# Antibody Fv mutations against a Methylobacterium monooxygenase

The target is an antibiotic biosynthesis monooxygenase from Methylobacterium.

Target sequence: MAFGVLLYDRFETDPPGDEYASQSRALIKRVLSMPGAVSFMGYRSVSGSPNTISITEFKTLEDVQRAAASDELKAVFKAMEASGTKPTLLIMERSPLTPEPIKAPNA

Starting Fv, numbered sequentially along each chain: VH: QVQLKESGPGLVAPSQSLSITCTVSGFSLTSSRIHWVRQPPGKGLEWLGVIAPYDDTDYNSALMSRVSISKDNSKSQVFLKMKSLQTDDTAMYYCARQSYDDDDDYAAKFYWGQGTSVTVSS VL: QAVVTQESALTTSPGETVTLTCRSSTGAIDEWVDVNWVQEKPDHLFTGLIGGTTDRNPGVPARFSGSLIGDKAALTITGAQTEDEAIYFCALLLRTVLVFGGGTKLTVL

Predicted structure:
Amino acid sequence: MAFGVLLYDRFETDPPGDEYASQSRALIKRVLSMPGAVSFMGYRSVSGSPNTISITEFKTLEDVQRAAASDELKAVFKAMEASGTKPTLLIMERSPLTPEPIKAPNA
Amino acid sequence: QVQLKESGPGLVAPSQSLSITCTVSGFSLTSSRIHWVRQPPGKGLEWLGVIAPYDDTDYNSALMSRVSISKDNSKSQVFLKMKSLQTDDTAMYYCARQSYDDDDDYAAKFYWGQGTSVTVSS
Amino acid sequence: QAVVTQESALTTSPGETVTLTCRSSTGAIDEWVDVNWVQEKPDHLFTGLIGGTTDRNPGVPARFSGSLIGDKAALTITGAQTEDEAIYFCALLLRTVLVFGGGTKLTVL
């Protein structure tokens, strides 16, 4: 599995306004329609910049590489930029040392 | 302007194969998905499948052994092929574009071809 | 596989408001489900009306609106006209797949 990680700053109310939420859901649905897309998770920083990270899981590295090169995903980035968001894309895999999450042992 | 036009054989004998071409203009197949949908006489719509810009396909699970979708980006053509036709494959066949009309359009819009009639008969 | 259910037929009159509904067998239709509405007129003419549950296609009259009502999607025609007599299909865009309802025949008398 591999991941498309977007890092960006957004300036929106807390909670977000209805228009921003609606647009964000639409973009997330577009990303999840990409071949091999599995899940999406968003994170908000409470401590610094960039203040937002999103992580989209794909079945394979090839899937995320094809998505990142596609005009479909470029259109998603263009829509984000039109809304004032300038994301940086990282293509990532899990570390060989932690292929699955390492959980703290039960006490 | 955006156009989709289906062209097919009209009449096909049972057990034969069907080939329909969707010719598009006004947009690029590298940025849009094309769906195939059919409507048997007096019935509703049945989704057949879709092709994405990087040629990834997905099919109706009930038909996937008989349906194949491909395209030629340089010719602006999308192809539907079905094998082992039976009389209940008689329908109007449509291609439909899944599109986002401009940069600030967040929702997919669908644009339909005019359809082509296919009759499966001895 | 989701089964999408629509009223089989509705009758209205010119100037009336009519609402068509669309329901999924797999659960409530919420903001994460992309709902599309398409109109079929005579001689198999299909016109996309609504995408993204609420957004009109370019050139579609403002009397057509899409919404969520409870656990269903809805197409509302505010001030129906005689030319609105048609068959209306809803479709759920589930990732890559379109799942069509059975269509609603709208009669305008």
């Amino acid at each position: 599995m591999a991941f498309g990680v977007l890092l960006y700053d957004r300036f929106e109310t807390d909670p977000p306004g209805d228009e921003y939420a609606s647009q964000s859901r639409a973009l997330i649905k577009r990303v999840l329609s990409m071949p091999g897309a599995v899940s999406f998770m968003g994170y908000r920083s409470v401590s610094g910049s960039p203040n937002t990270i999103s992580i989209t899981e794909f079945k394979t590295l090839e899937d995320v590489q094809r998505a990142a090169a596609s005009d479909e995903l470029k259109a998603v980035f263009k829509a984000m930029e039109a809304s004032g968001t300038k994301p940086t894309l990282l293509i990532m895999e899990r570390s060989p040392l932690t292929p699955e999450p390492i959980k703290a042992p039960n006490a | 302007q955006v156009q989709l036009k289906e062209s097919g054989p009209g009449l096909v004998a049972p057990s034969q194969s069907l080939s329909i071409t969707c010719t598009v203009s006004g947009f690029s197949l590298t940025s849009s998905r094309i769906h195939w949908v059919r409507q048997p006489p007096g019935k509703g719509l049945e989704w057949l499948g879709v092709i994405a810009p990087y040629d990834d396909t997905d099919y109706n699970s009930a038909l996937m052994s008989r349906v194949s979708i491909s395209k030629d980006n340089s010719k602006s053509q999308v192809f539907l092929k079905m094998k082992s036709l039976q009389t209940d494959d008689t329908a109007m066949y449509y291609c439909a574009r899944q599109s986002y009309d401009d940069d600030d359009d967040y929702a997919a819009k669908f644009y339909w071809g005019q359809g082509t009639s296919v009759t499966v008969s001895s | 596989q989701a089964v999408v259910t629509q009223e089989s037929a509705l009758t209205t009159s010119p100037g009336e408001t009519v609402t068509l509904t669309c329901r999924s067998s797999t659960g409530a239709i919420d903001e994460w489900v992309d709902v599309n509405w398409v109109q079929e007129k005579p001689d198999h003419l299909f016109t996309g009306l609504i995408g993204g549950t609420t957004d009109r296609n370019p050139g579609v009259p403002a009397r057509f609106s899409g919404s969520l009502i409870g656990d269903k999607a809805a197409l509302t025609i505010t001030g129906a006209q005689t030319e609105d007599e048609a068959i209306y299909f809803c479709a759920l865009l589930l990732r890559t797949v379109l799942v069509f309802g059975g269509g609603t025949k709208l009669t305008v008398l």

Every structure and outcome here is computed, and none is measured.

## VH Tyr100Ser + VL Arg95Tyr

What follows from serine in CDR-H3 and tyrosine in CDR-L3?

Prediction: The variant scores far below the starting design, which remains the template, the best design so far. Originally, VH Tyr100 rests against target Arg30 and VL Arg95 hydrogen-bonds to the backbone of target Ala37. The variant cannot be placed reliably, so its contacts are unknown.

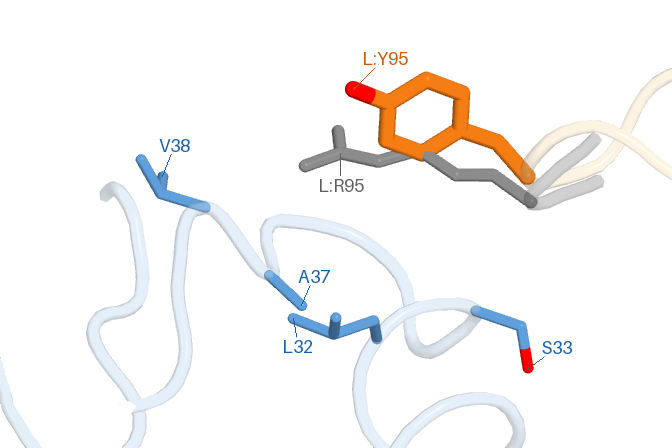
VL Arg95Tyr, overlaid on the earlier pose, with the old side chain gray, the new one orange, and target Leu32, Ser33, Ala37 and Val38 blue. These views use one predicted model apiece and draw its polar contacts as dashes; some don't hold up in repeat predictions, and the text doesn't count them.

## VH Ala52Phe

How does an aromatic ring fare at this CDR-H2 position?

Prediction: It is predicted to strengthen binding and enters the template. Alanine has no lasting target contact, whereas phenylalanine reaches Pro35 in a target loop. Aromatic rings pack well against proline, which probably outweighs the loss of a hydrogen bond from VH Tyr106 to the backbone of target Ala79.

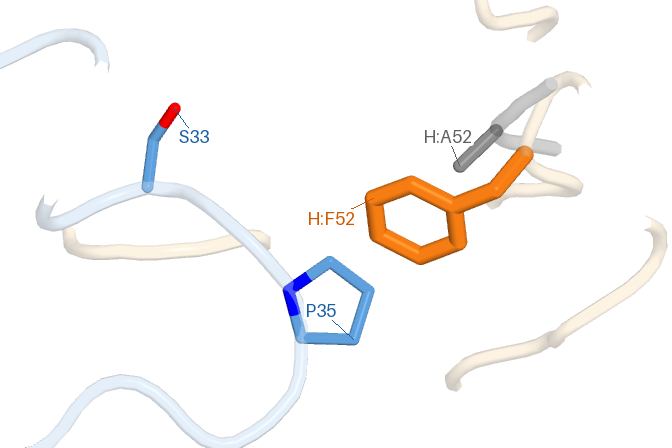
VH Ala52Phe beside target Ser33 and Pro35.

## VH Tyr106Val + VL Glu31Tyr

What if a CDR-H3 side chain shrinks while one in CDR-L1 grows?

Prediction: This pair scores below the template and is dropped. VH Tyr106 spans the target's helical residues Gln23, Ala26, Leu27 and Ala79, but valine keeps only Ala26. VL Tyr31 preserves glutamate's packing against target Arg25 and backbone hydrogen bond to Lys29. Either the reduced packing or the loss of an acid near these basic residues could be responsible.

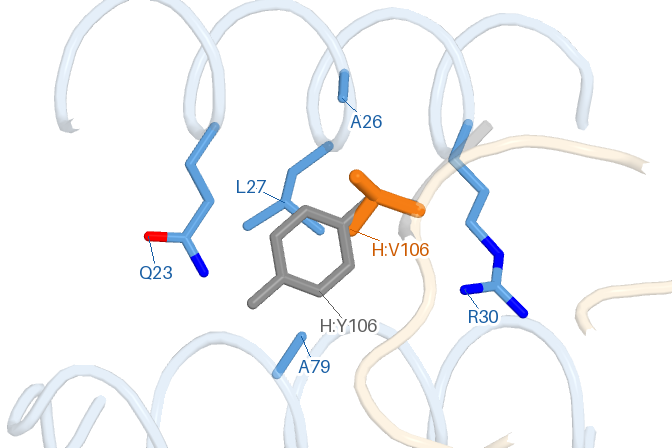
VH Tyr106Val with target Gln23, Ala26, Leu27 and Ala79.

## VH Tyr54Asp + VH Asp56Tyr

What happens when tyrosine and aspartate trade places in CDR-H2?

Prediction: The swap is predicted to stabilize the complex, and both mutations are kept. VH position 54 gives up target Pro35 and Ser70 but retains Arg66. VH position 56 exchanges a salt bridge with target Arg66 for packing against Pro35 and Arg66, and no longer holds an acid near target Asp63. VL Thr96 also meets Pro35. Better packing and less repulsion may both contribute.

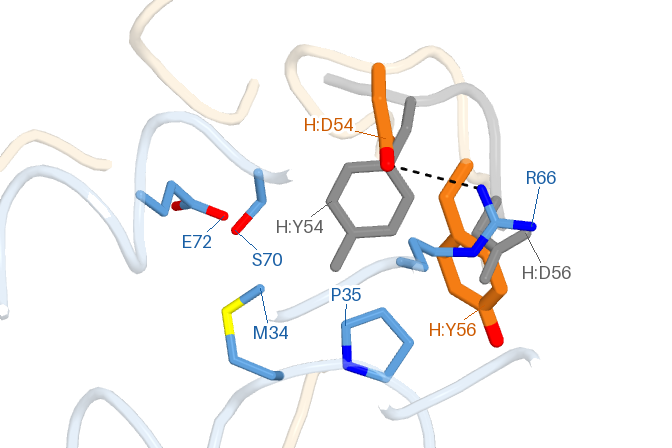
VH Tyr54Asp + VH Asp56Tyr near target Pro35, Arg66 and Ser70.

## VH Tyr56Lys + VH Tyr106Gly

How do lysine in CDR-H2 and glycine in CDR-H3 compare with the tyrosines?

Prediction: They are predicted to weaken binding, so the template stands. VH Lys56 still meets target Pro35 and Arg66, but puts positive charge by that arginine, which VH Asp54 stops contacting. VH Gly106 only grazes target Ala26, abandoning tyrosine's broad patch, and may loosen the loop.

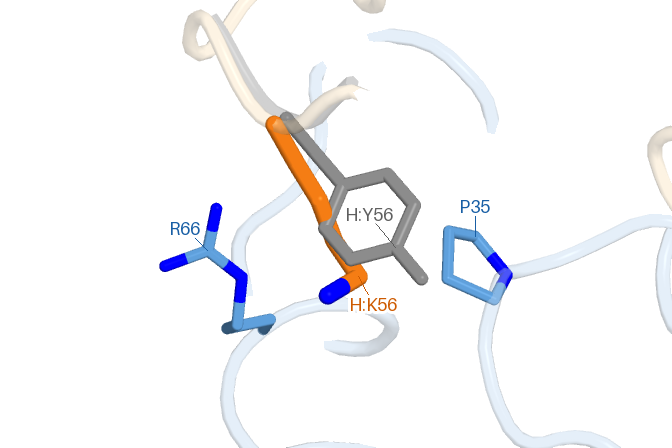
VH Tyr56Lys beside target Pro35 and Arg66.

## VH Phe52Val

What does a smaller hydrophobic residue do here in CDR-H2?

Prediction: Valine scores below phenylalanine, which stays. Packing against target Pro35 dwindles to glancing contact with Pro35 and Glu72, while VL Arg95 settles against target Ser33 and near Lys59. Like alanine, valine seems too short to cover the proline.

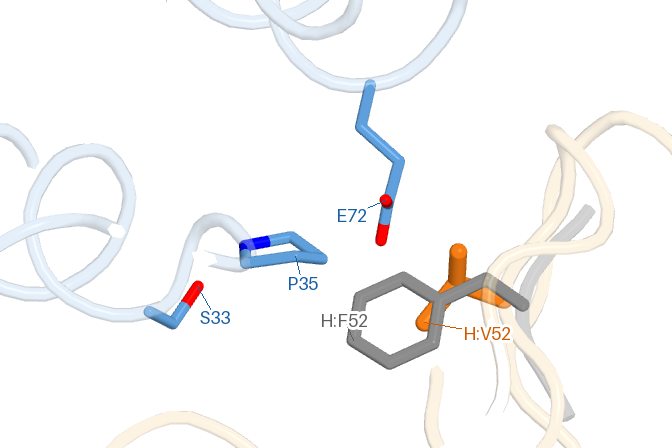
VH Phe52Val with target Ser33, Pro35 and Glu72.

## VH Tyr106Asn + VL Thr53Pro

What comes of asparagine in CDR-H3 and proline in CDR-L2?

Prediction: The variant scores above the template and replaces it. Of tyrosine's patch, VH Asn106 keeps only target Leu27, but VH Asp104 gains a backbone hydrogen bond to target Gln23. VL Pro53 brushes target Lys29, where threonine had no stable contact. VH Arg33 and VL Arg95 now lie near like charges, target Arg30 and Lys59 respectively. The new hydrogen bond may help, but neither mutation can be credited alone.

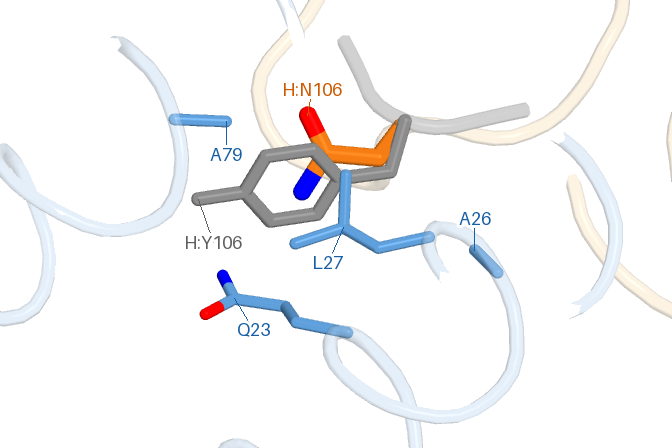
VH Tyr106Asn with target Gln23, Ala26, Leu27 and Ala79.

## VH Asn106Phe + VL Arg95Val

How does the complex respond to hydrophobic residues in CDR-H3 and CDR-L3?

Prediction: They are predicted to destabilize it greatly and are discarded. VH Phe106 leaves target Leu27 for Ala26, Lys29 and Arg30. VL Val95 meets target Ser33, removing the charge near Lys59. Although VL Trp32 gains target Lys29, VL Glu31 loses its packing against Arg25 and VH Asp104 its bond to Gln23. The new contacts apparently cannot replace the old.

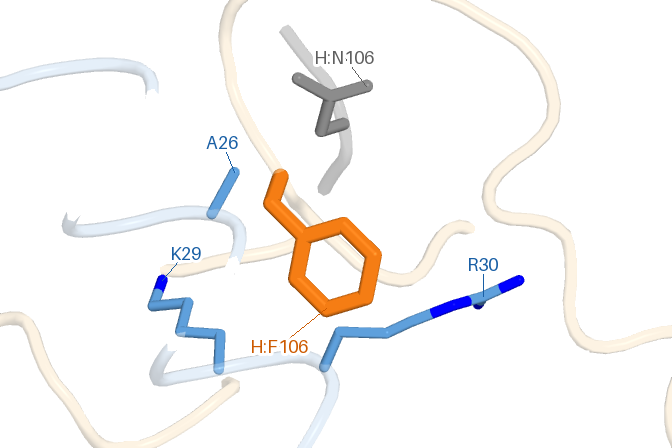
VH Asn106Phe near target Ala26, Lys29 and Arg30, with the old binder overlaid on the new pose.

## VH Tyr56Val + VH Tyr100Asp

What results from valine in CDR-H2 and an acid in CDR-H3?

Prediction: The variant scores far below the template and is set aside. VH Val56 holds target Pro35 but loses Arg66. VH Asp100 still lies against target Arg30, adding a salt bridge and a backbone hydrogen bond, yet it loses tyrosine's hydrogen bond to target Ser33 and approaches Glu72. Repulsion and lost aromatic surface may outweigh the bridge.

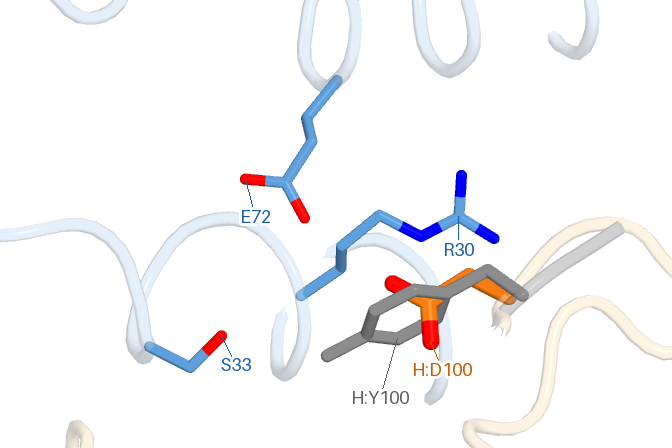
VH Tyr100Asp among target Arg30, Ser33 and Glu72.

## VH Asp54Glu + VL Arg95Lys

Do charge-preserving mutations in CDR-H2 and CDR-L3 matter?

Prediction: This variant scores about level with the template, which is retained. VH Asp54 only skims target Arg66, while glutamate reaches target Ser70 and nears the acidic Glu72. VL Lys95 sits near target Lys59, as arginine does.

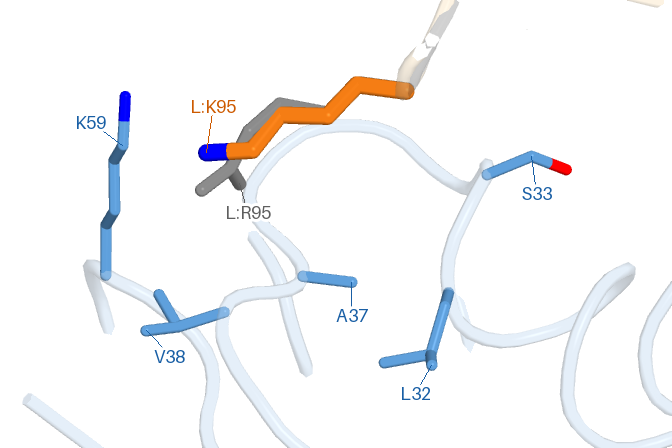
VL Arg95Lys with target Leu32, Ser33, Ala37 and Lys59.

## VL Arg95Phe

What is the effect of phenylalanine alone at this CDR-L3 position?

Prediction: It is predicted to weaken binding sharply, and arginine stays. The like-charge pairing with target Lys59 disappears, as does that of VH Arg33 with target Arg30, but the ring scarcely reaches target Leu32, Ser33 and Ala37, and the binder shifts. VL Arg95 evidently matters in the model, though its contacts do not explain why.

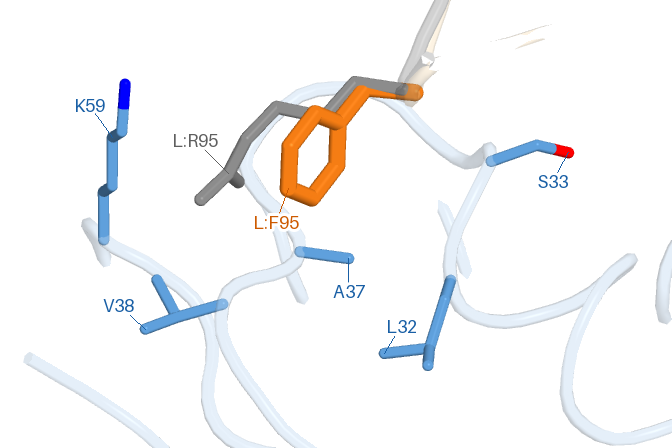
VL Arg95Phe near target Leu32, Ser33, Ala37 and Lys59.

## VH Thr30Tyr + VL Pro53Glu

What do tyrosine in CDR-H1 and glutamate in CDR-L2 bring?

Prediction: Computed binding is essentially unchanged, and the template stands. Either residue at VH position 30 merely brushes target Asp71. VL Glu53 turns a faint contact with target Lys29 into a salt bridge, and VH Asn106 gains target Ala26 and Arg30. Losses may offset this, as VH Pro53 leaves target Glu72 and VH Asp104 releases Gln23.

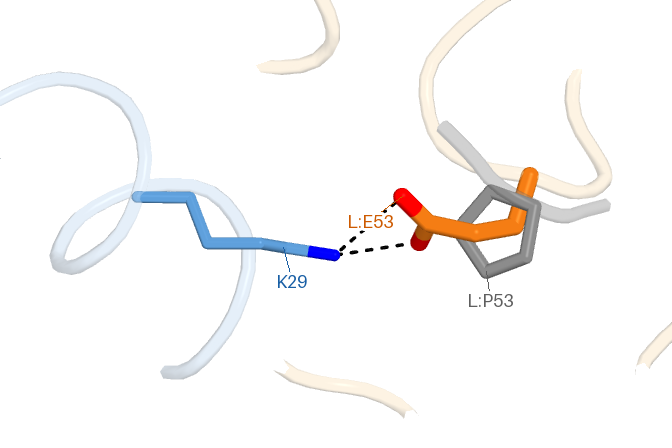
VL Pro53Glu beside target Lys29.

## VH Phe52Trp + VH Tyr56Asp

How does CDR-H2 fare with a larger ring and its original aspartate?

Prediction: The pair scores far below the template and is not kept. VH Trp52 still covers target Pro35, and VH Asp56 retains Pro35 and Arg66, adding a salt bridge to the latter. However, VH Arg33 and VH Pro53 both lose their packing against target Glu72, suggesting that the altered loop sits less snugly.

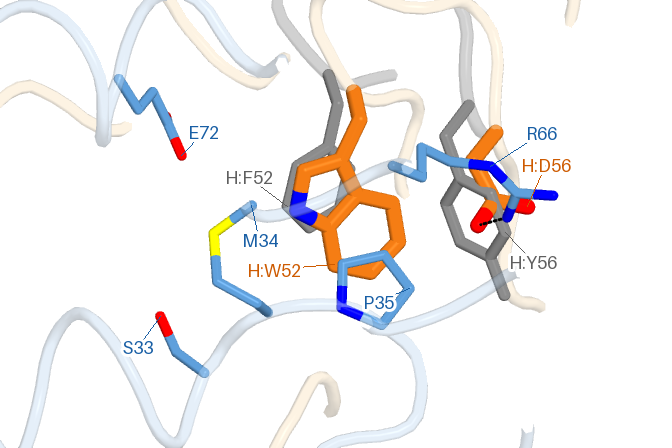
VH Phe52Trp + VH Tyr56Asp with target Pro35, Arg66 and Glu72.

## VH Tyr100Ile + VL Arg95Asn

What if CDR-H3 takes isoleucine and CDR-L3 takes asparagine?

Prediction: Together they are predicted to destabilize the complex, so neither is adopted. VH Ile100 trades tyrosine's packing against target Arg30 and hydrogen bond to Ser33 for a backbone bond to Arg30 and contact with Glu72. VL Asn95 removes the charge near target Lys59 and hydrogen-bonds to the backbone of Leu32 and Met34. The cost may partly lie elsewhere: VH Arg33 loses packing against target Glu72, and VH Asp104 its bond to Gln23.

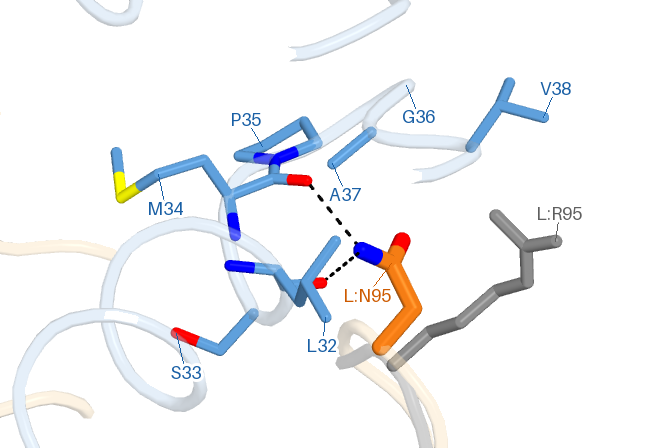
VL Arg95Asn along target Leu32, Ser33, Met34 and Pro35.

## VH Arg33Gln + VL Leu93His

What changes with glutamine in CDR-H1 and histidine in CDR-L3?

Prediction: Binding is predicted to weaken, leaving the template in place. VH Arg33 hydrogen-bonds to target Ser33 and forms a salt bridge with Glu72, whereas glutamine offers only a hydrogen bond to Glu72. VL His93, like leucine, hardly meets target Ser33. Losing arginine's network is the likelier cause, despite a new salt bridge from VH Asp54 to target Arg66.

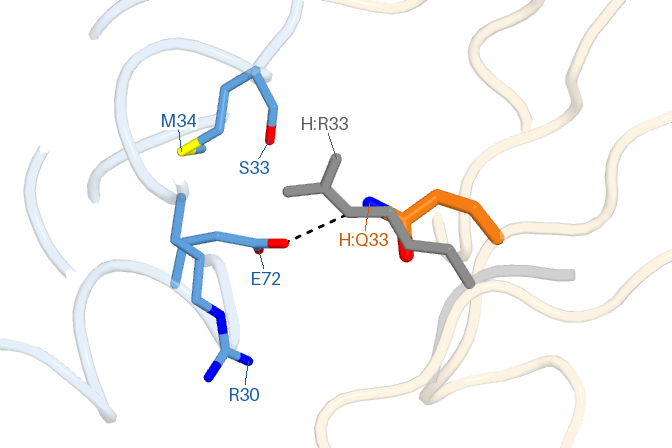
VH Arg33Gln among target Arg30, Ser33 and Glu72.

## VH Asn106Thr + VL Arg95Lys

How does lysine in CDR-L3 fare alongside threonine in CDR-H3?

Prediction: The variant scores below the template and is dropped. VH Thr106 loses target Leu27 and only grazes Ala26, and the bond from VH Asp104 to target Gln23 disappears. VL Lys95 remains near target Lys59. Since lysine is tolerated in an earlier pair, threonine is the more probable cause.

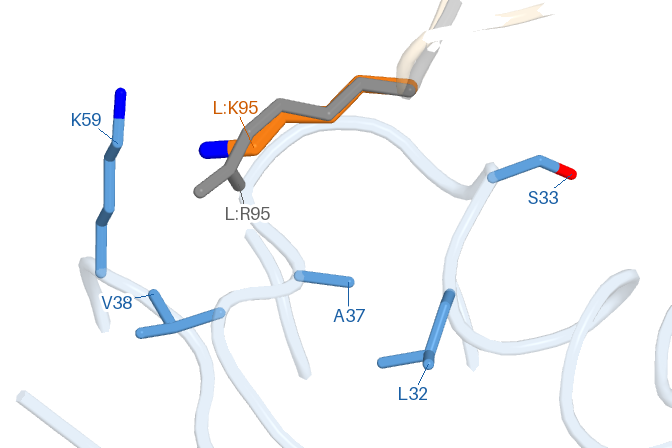
VL Arg95Lys beside target Leu32, Ser33, Ala37 and Lys59.

## The final design

The best design carries VH Ala52Phe + VH Tyr54Asp + VH Asp56Tyr + VH Tyr106Asn + VL Thr53Pro. It scores far above the start, and its interface is modelled with confidence.

Final sequence: VH: QVQLKESGPGLVAPSQSLSITCTVSGFSLTSSRIHWVRQPPGKGLEWLGVIFPDDYTDYNSALMSRVSISKDNSKSQVFLKMKSLQTDDTAMYYCARQSYDDDDDNAAKFYWGQGTSVTVSS VL: QAVVTQESALTTSPGETVTLTCRSSTGAIDEWVDVNWVQEKPDHLFTGLIGGPTDRNPGVPARFSGSLIGDKAALTITGAQTEDEAIYFCALLLRTVLVFGGGTKLTVL

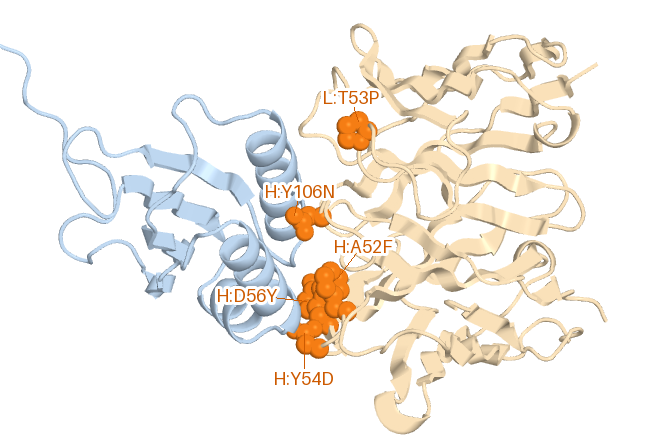
The whole final complex, with the target pale blue, the binder pale orange and side chains that differ from the start as orange spheres.

## What this target wants from a binder

The predictions favor aromatic cover of target Pro35 and Arg66 by VH Phe52 and VH Tyr56, with the phenylalanine best supported because it is tested alone. They also favor VH Arg33 linking target Ser33 and Glu72, and VH Tyr100 spanning target Arg30 and Ser33.

Along the target helix, the preferred arrangement has VH Asn106 against Leu27 and VH Asp104 bonded to Gln23, while VL Glu31 and VL Trp32 hold target Arg25, Ile28 and Lys29. VL position 95 appears to need a long, positive side chain, despite nearby target Lys59.

The predictions disfavor small residues at VH position 52 and phenylalanine at VL position 95. Paired mutations also argue against other uncharged residues at VL position 95, and against replacing VH Arg33, Tyr56 or Tyr100. An added salt bridge brings no predicted gain in these variants when established packing or hydrogen bonds are lost along with it.